# Fitting a minibinder to a bacterial transglycosylase

The site on this bacterial transglycosylase posed a mixed chemical problem. Positively charged arginines and lysines surrounded a patch of leucine, isoleucine and tryptophan, with a loop bearing serine and histidine alongside. A binder had to cover nonpolar surface while accommodating the charges beside it.

The target sequence: MRWKEKTWRVSRKVGIFLALVFFVSLPSRAHPSETYKNNSEYDRYFLKYSIRYFGSHFDWRYFKAQAIAESNLRPTVQSQDGAMGIMQILPGTFREITDKNPFIWSDPQQPRWNIAAGIYYNWVMWNEWQESMTVQDRLNFMFASYNAGKYTILKAQQLAAQMGLNPNSWDSISKVLLLVSGSAKETVAYVKKINRIWTTLQ

The starting minibinder, 83 residues long: MRARRFDVTDSSFFDALTRFVKDDDESPEREALEDVIYDAILEADTIDELIERLRAAIASTDSPESREVLQQLLEAAEIQRRQ

This is the structural model for those sequences.
């Protein structure tokens, strides 16, 4: 463990200073979703890797909400398209991530490494979207591009601008996606589901 | 408790934690210390309980390096409590 004053110097790893803050002081009521809320088995991994890439001011529970939406926190889930584990990462994507992050072991069914890889991938998507967006818009763009791929979202942005809509607003982009993509309903529902689950984690 | 039991917007404790996390040490000693720290954060319902858990961790660690980190985090948590 590095515990010396040099831990406050610039790290060799990429750090994220653009931690965005969510006021989460309002208590949640008990909900029918309490079963997965009570599953805290992987919380330390969501916390650890959220801090590593997004900083300590970012609400790590957004990534837990995403994992619930993807797999209900089940490490062995595999989709028909071959997406694997808690964060539902495609094997090719996982390998690309581990090539760039040697500390992530190459077992995508291991919860720690699947979560680390998923949060790293969100960090890549997060950095595609402008800091001038509202926090909520940037989150929604991040989750949408995680699900649909960044180029689908970039295409929707371009079309929104051509139509005179705000290309940096999720409200605008989600409507444009519904016009241009056969998978748009899935992506819009995915973003909505994550935000709904996040509310229950409060 | 989780992060939402502390004001996660701007906190001496979370700033100190961010600096600690961004260090690129991946040793087994670092991982063991991280587990202690994250368990303290996740299990504490209040800032007072976090401080209590950090003090217990300091008392039980044999590593001078680990103790120094825990003491820095404890000081940051105590500063946050006073605010």
């Amino acid at each position: 463990m590095r515990w010396k004053e040099k831990t406050w110097r610039v790290s060799r790893k990429v750090g994220i200073f653009l931690a965005l803050v969510f006021f989460v002081s309002l208590p949640s009521r008990a909900h029918p979703s309490e079963t997965y809320k009570n599953n805290s088995e992987y919380d330390r991994y969501f916390l650890k890797y959220s801090i590593r890439y997004f900083g300590s001011h970012f609400d790590w529970r957004y990534f837990k909400a995403q994992a619930i939406a993807e797999s209900n926190l089940r490490p062995t889930v595999q989709s028909q398209d071959g997406a694997m584990g808690i964060m539902q990462i495609l094997p090719g994507t996982f390998r690309e991530i581990t090539d760039k992050n040697p500390f992530i072991w190459s077992d995508p069914q291991q919860p720690r490494w699947n979560i680390a890889a998923g949060i790293y991938y969100n960090w890549v998507m997060w950095n595609e979207w402008q800091e001038s967006m509202t926090v909520q818009d940037r989150l929604n763009f991040m989750f949408a591009s995680y699900n649909a791929g960044k180029y689908t979202i970039l295409k929707a942005q371009q079309l929104a601008a051509q139509m005179g809509l705000n290309p940096n607003s999720w409200d605008s982009i989600s409507k444009v996606l519904l016009l241009v993509s056969g998978s748009a309903k899935e992506t819009v529902a995915y973003v909505k589901k994550i935000n709904r689950i996040w509310t229950t984690l409060q | 408790m989780r992060a939402r039991r502390f004001d996660v917007t701007d906190s001496s404790f979370f700033d100190a934690l961010t600096r600690f996390v961004k260090d690129d040490d991946e040793s087994p000693e670092r991982e063991a210390l991280e587990d202690v720290i994250y368990d303290a954060i996740l299990e504490a319902d209040t800032i007072d309980e976090l401080i209590e858990r950090l003090r217990a961790a300091i008392a039980s660690t044999d590593s001078p390096e680990s103790r120094e980190v825990l003491q820095q985090l404890l000081e940051a948590a105590e500063i946050q409590r006073r605010q």

Every structure and outcome here reflects a computational prediction of the interface, and none was measured in a laboratory.

At the start, the binder's first helix lay against target I51, R52, S56 and H57. Its second helix covered target L47 and formed salt bridges to target R44, K48 and R112. Each step mutated the parent sequence, meaning the best design so far, and was judged against it.

## Step 1: S63D and V69T

The predicted effect of S63D and V69T together was positive. Neither binder position, 63 in a loop or 69 in the fourth helix, touched the target consistently before or after. The binder settled differently, but the contacts did not explain the gain, and neither mutation could take the credit alone. Both entered the parent sequence.

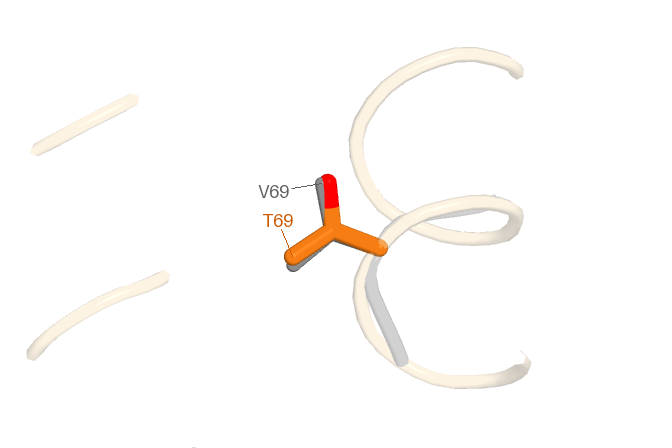
V69T, with the old side chain overlaid in gray and the new one in orange; target residues, blue in other close-ups, were too distant to draw. Each close-up shows one of several predicted models, with close polar atoms joined by dashes; the text goes by what most predictions agree on, which may be fewer bonds.

## Step 2: E31Q

E31Q, in the second helix, was predicted to be roughly neutral. Glutamate had formed a salt bridge with target R112, whereas the uncharged glutamine simply rested against it. The binder also moved, bringing its E26 against target F103, which may have offset the lost charge pair. The parent sequence kept E31.

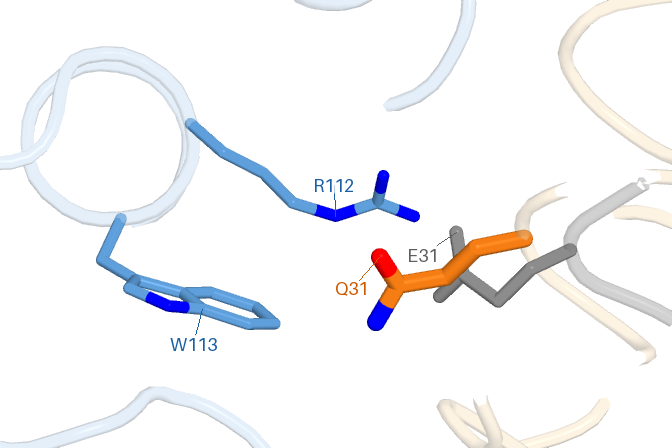
E31Q beside target R112 and W113.

## Step 3: Y38L

Y38L, also in the second helix, was expected to help. Leucine lay against the same target residues as tyrosine had: R44, L47 and K48. The smaller side chain plausibly fitted better between L47 and the hydrocarbon stems of the two basic residues. As the binder adjusted, its F14, K22 and D35 gained contacts with target H57, R52 and R44, respectively. L38 was carried forward.

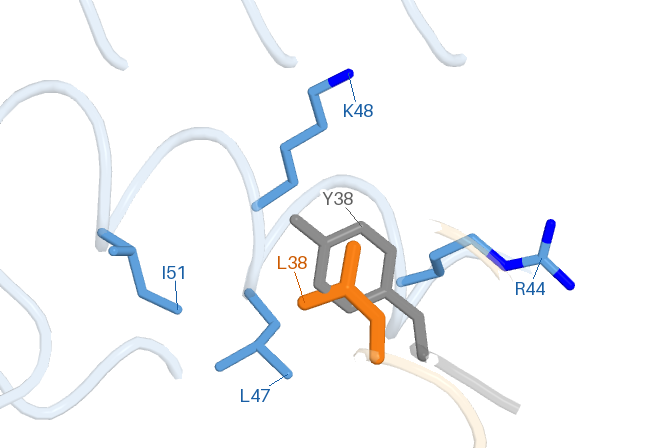
Y38L among target R44, L47, K48 and I51.

## Step 4: L42H

One helical turn further along, L42H had a strongly negative predicted effect. Leucine had nestled among target D43, R44, L47 and W60. With histidine there, the binder could not be placed reliably, so its new contacts were unknown. A polar, rigid ring probably suited this largely nonpolar spot poorly. L42 stayed.

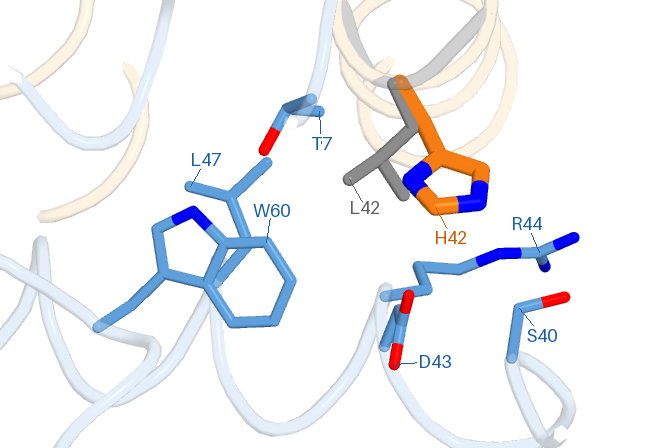
L42H, overlaid on the parent's pose, near target D43, R44, L47 and W60.

## Step 5: D24V

The prediction for D24V, in the loop after the first helix, was positive. Aspartate had made a salt bridge with target R52, while valine leaned on both R52 and target F103. An exposed charge pair competes with water and can be worth little, so covering the arginine and an aromatic ring may have been the better trade. V24 joined the parent sequence.

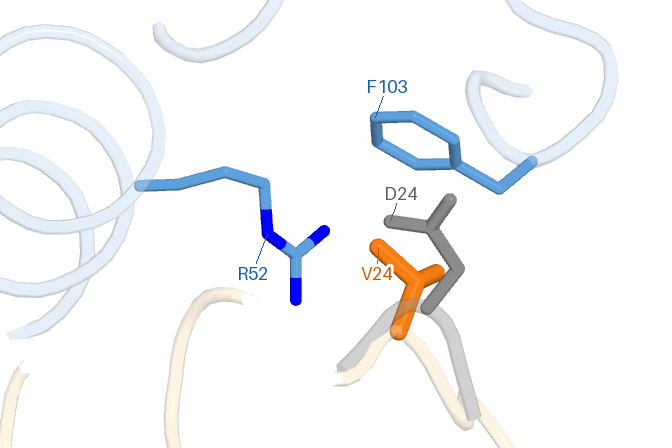
D24V with target R52 and F103, the old binder overlaid on the new pose.

## Step 6: E26Q

In the same loop, E26Q was expected to hurt. Glutamate had paired with target K48, R52 and R112, but glutamine only grazed target R52 and F103. Binder V21 also lost contact with target K48, and binder V24 with target R52. The likely cost was giving up the salt bridges without a firm replacement while neighboring contacts loosened. The mutation was dropped.

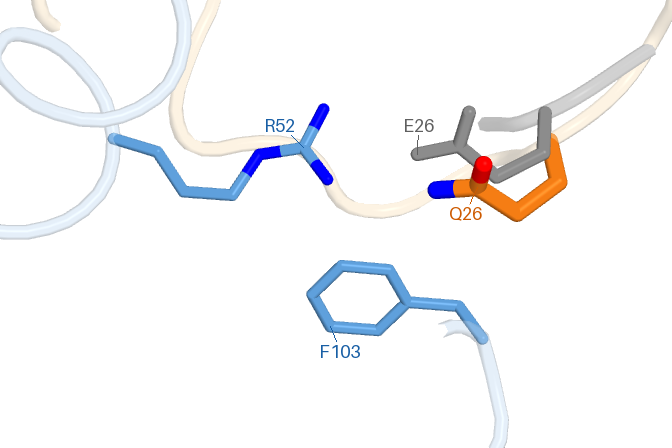
E26Q near target R52 and F103, the old binder overlaid on the new pose.

## Step 7: V8I and L38P

Combining V8I with L38P had a large negative predicted effect. V8, in the binder's opening loop, had touched target H57, and L38 had covered target R44, L47 and K48. No dependable arrangement emerged for the variant. Proline lacks the backbone hydrogen that a helix needs for hydrogen bonding, making it the likelier culprit, although neither mutation was tested alone. Both were discarded.

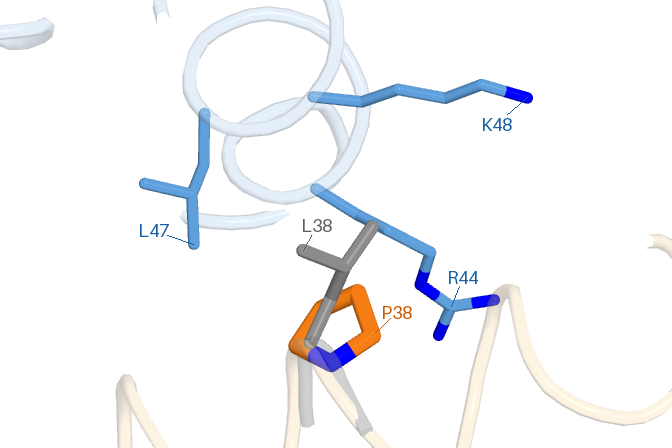
L38P, overlaid on the parent's pose, facing target R44, L47 and K48.

## Step 8: F14E

F14E, in the first helix, was predicted to help. Phenylalanine had rested on target S56 and made a backbone hydrogen bond to it. Glutamate kept that bond, lay against target H57 and hydrogen-bonded to it as well. A carboxylate offers polar interactions that a phenyl ring cannot, which may have suited this target loop. E14 was adopted.

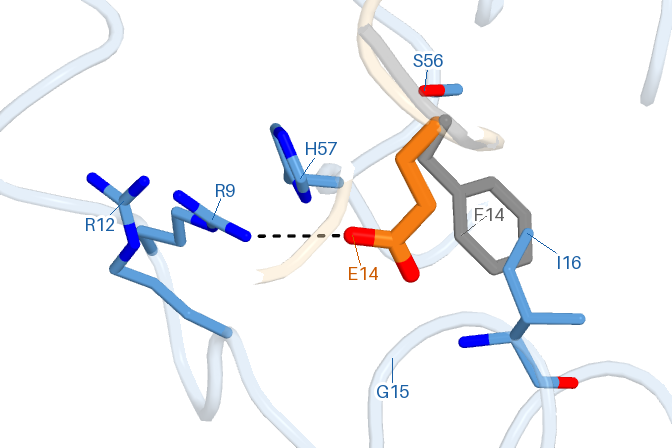
F14E near target R9, R12, S56 and H57, the old binder overlaid on the new pose.

## Step 9: D23N

For the loop mutation D23N, the predicted effect was negative. Neither aspartate nor asparagine held a lasting contact with the target, so direct interactions offered no explanation. The binder did shift, and losing a negative charge near a basic surface might have mattered. The parent sequence retained D23.

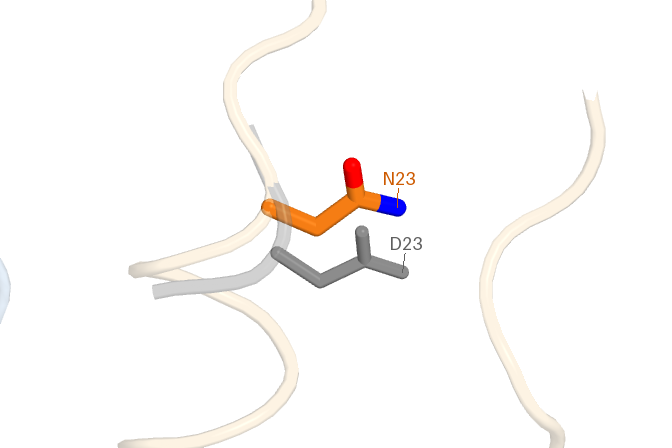
D23N, with no target residue near enough to draw.

## Step 10: K22H and L50M

Together, K22H and L50M were expected to hurt badly. At position 22 in the first helix, histidine preserved lysine's contact with target R52 and added a hydrogen bond to its backbone. Position 50, in the third helix, had no persistent target contact in either form.

Elsewhere, binder E34 gained a contact with target K48, but binder T18 lost its hydrogen bond to the backbone of target S56. That loss, or a disturbance of the binder's fold, may have outweighed the additions. The two mutations' effects could not be separated, and neither was kept.

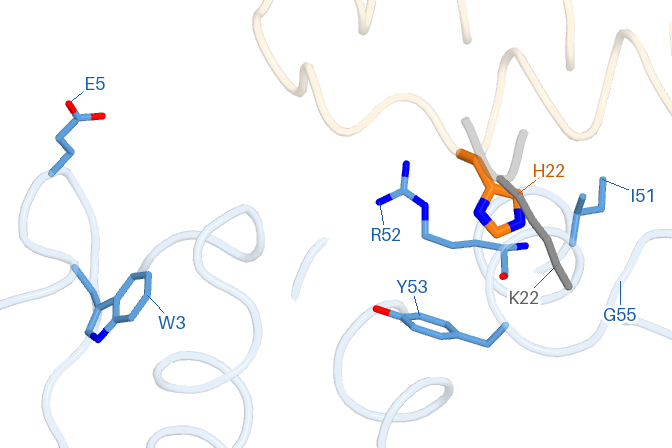
K22H near target W3, I51, R52 and Y53.

## Step 11: V21R

The prediction for V21R, in the first helix, was strongly negative. Valine had sat against target I51 and R52, with a backbone hydrogen bond to the latter. The arginine variant yielded no trustworthy model of the complex. A long, positive side chain was probably a poor match for a compact nonpolar contact flanked by basic residues. V21 remained.

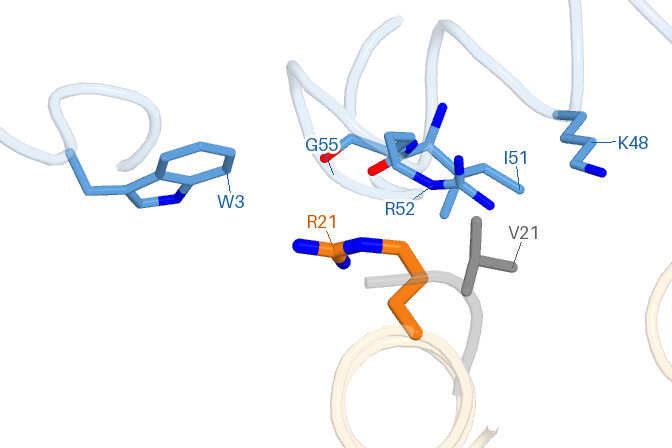
V21R, overlaid on the parent's pose, near target K48, I51 and R52.

## Step 12: D7G, R19E and S66D

D7G, R19E and S66D jointly had a positive predicted effect. They lay in the opening loop, first helix and fourth helix, respectively, and none engaged the target steadily before or after. In the adjusted complex, however, binder E26 gained a hydrogen bond to target Y49 and a contact with target W113, while binder E34 settled against target K48.

The binder's more negative net charge may have complemented the basic site, but no single mutation was isolated. All three passed into the parent sequence.

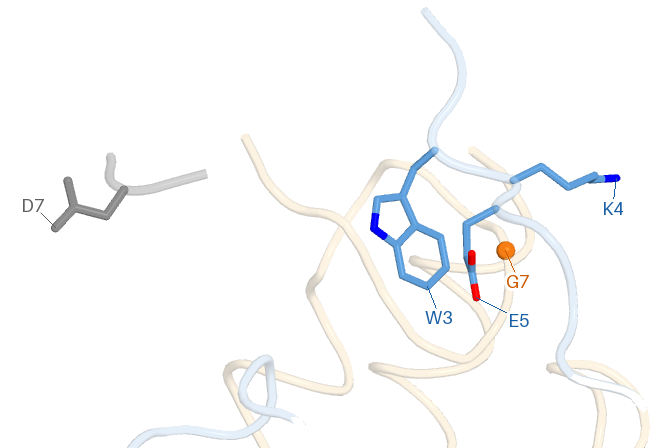
D7G near target W3, K4 and E5, the old binder overlaid on the new pose.

## Step 13: G7D and V24D

G7D and V24D, which restored two starting loop residues, were predicted to hurt considerably. Position 7 still made no lasting target contact. At 24, aspartate exchanged valine's contacts with target R52 and F103 for a salt bridge to R52. Binder E14 and D23 gained hydrogen bonds, but binder K22 lost touch with target R52.

The result agreed with step 5, where valine alone had outperformed aspartate, although G7D could also have contributed. G7 and V24 were retained.

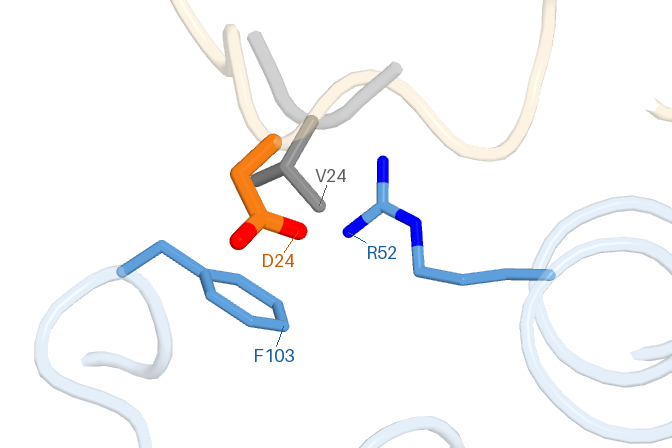
V24D beside target R52 and F103, the old binder overlaid on the new pose.

## Step 14: E26N

E26N left the prediction essentially unchanged. The loop glutamate had formed salt bridges with target K48, R52 and R112, hydrogen-bonded to Y49, and touched F103 and W113. Asparagine replaced all this with a hydrogen bond to the backbone of target F103. Binder F13 and L50 now reached target W3, while binder E34 and D39 lost some packing.

The new contacts may have supplied the compensation that glutamine lacked in step 6, though the parent sequence had also changed since then. Charge at 26 therefore appeared replaceable. With no gain, E26 stayed.

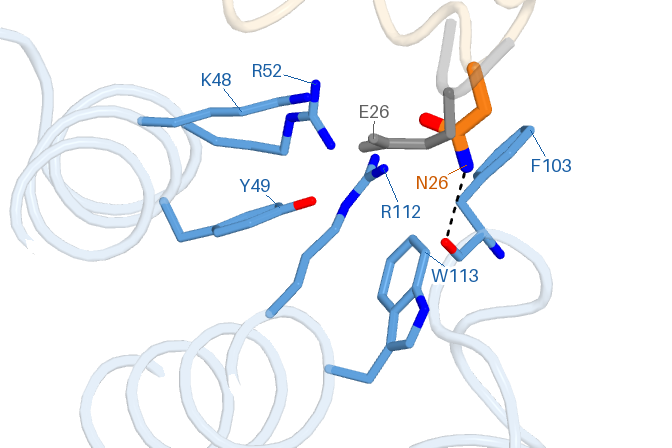
E26N among target K48, Y49, R52, F103, R112 and W113.

## Step 15: V21Q

V21Q was expected to hurt greatly. Valine had contacted target K48, I51 and R52 and made a backbone hydrogen bond to R52, whereas glutamine touched only I51. Binder D25 gained a salt bridge to target R52, but binder T18 lost its bond to the backbone of target S56, and binder V24 left target R52 and F103. As with arginine, a longer polar side chain seemed to unseat this part of the first helix. The mutation was rejected.

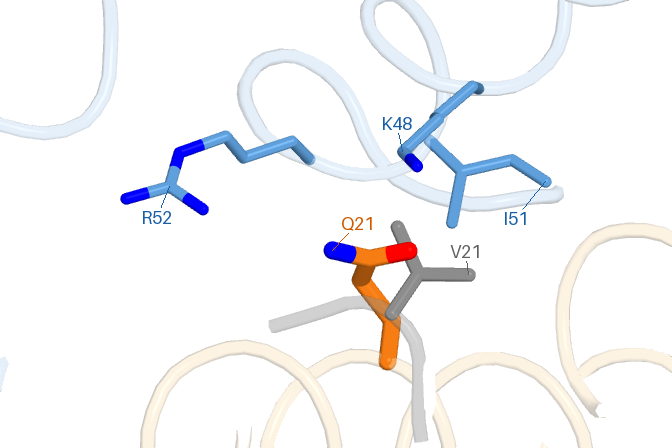
V21Q facing target K48, I51 and R52.

## What the target wants from a binder

The best design came from step 12. It was predicted to be far better than the start, with a confidently modelled interface, and carried D7G, F14E, R19E, D24V, Y38L, S63D, S66D and V69T.

Its sequence: MRARRFGVTDSSFEDALTEFVKDVDESPEREALEDVILDAILEADTIDELIERLRAAIASTDDPEDRETLQQLLEAAEIQRRQ

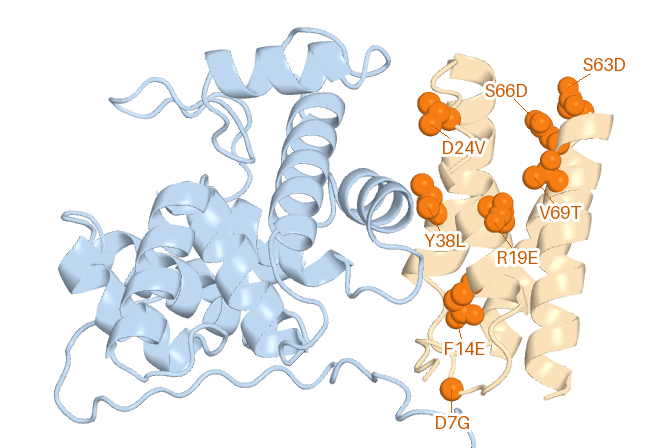
The final complex, with the target in pale blue, the binder in pale orange and side chains that differ from the start as orange spheres.

The predictions favored compact nonpolar side chains at the heart of the interface: binder V21 against target I51, V24 against target R52 and F103, and L38 and L42 around target L47. Binder L17 and I41 extended this surface but were never varied.

Around that core, the favored design placed acidic and hydrogen-bonding groups. Binder E26, E31, E34, D35 and D39 paired with the target's basic residues, while E14 and T18 held the target loop at S56 and H57. Individual salt bridges were negotiable, since Q31 and N26 were tolerated, although Q26 was unfavorable. Added negative charge outside the interface accompanied gains, without being established as their cause.

The predictions argued against long polar side chains at 21, histidine at 42, aspartate at 24 and asparagine at 23. Less certainly, because the evidence involved several simultaneous changes, they also favored keeping proline out of the second helix and preserving the hydrogen bond from binder T18 to the backbone of target S56.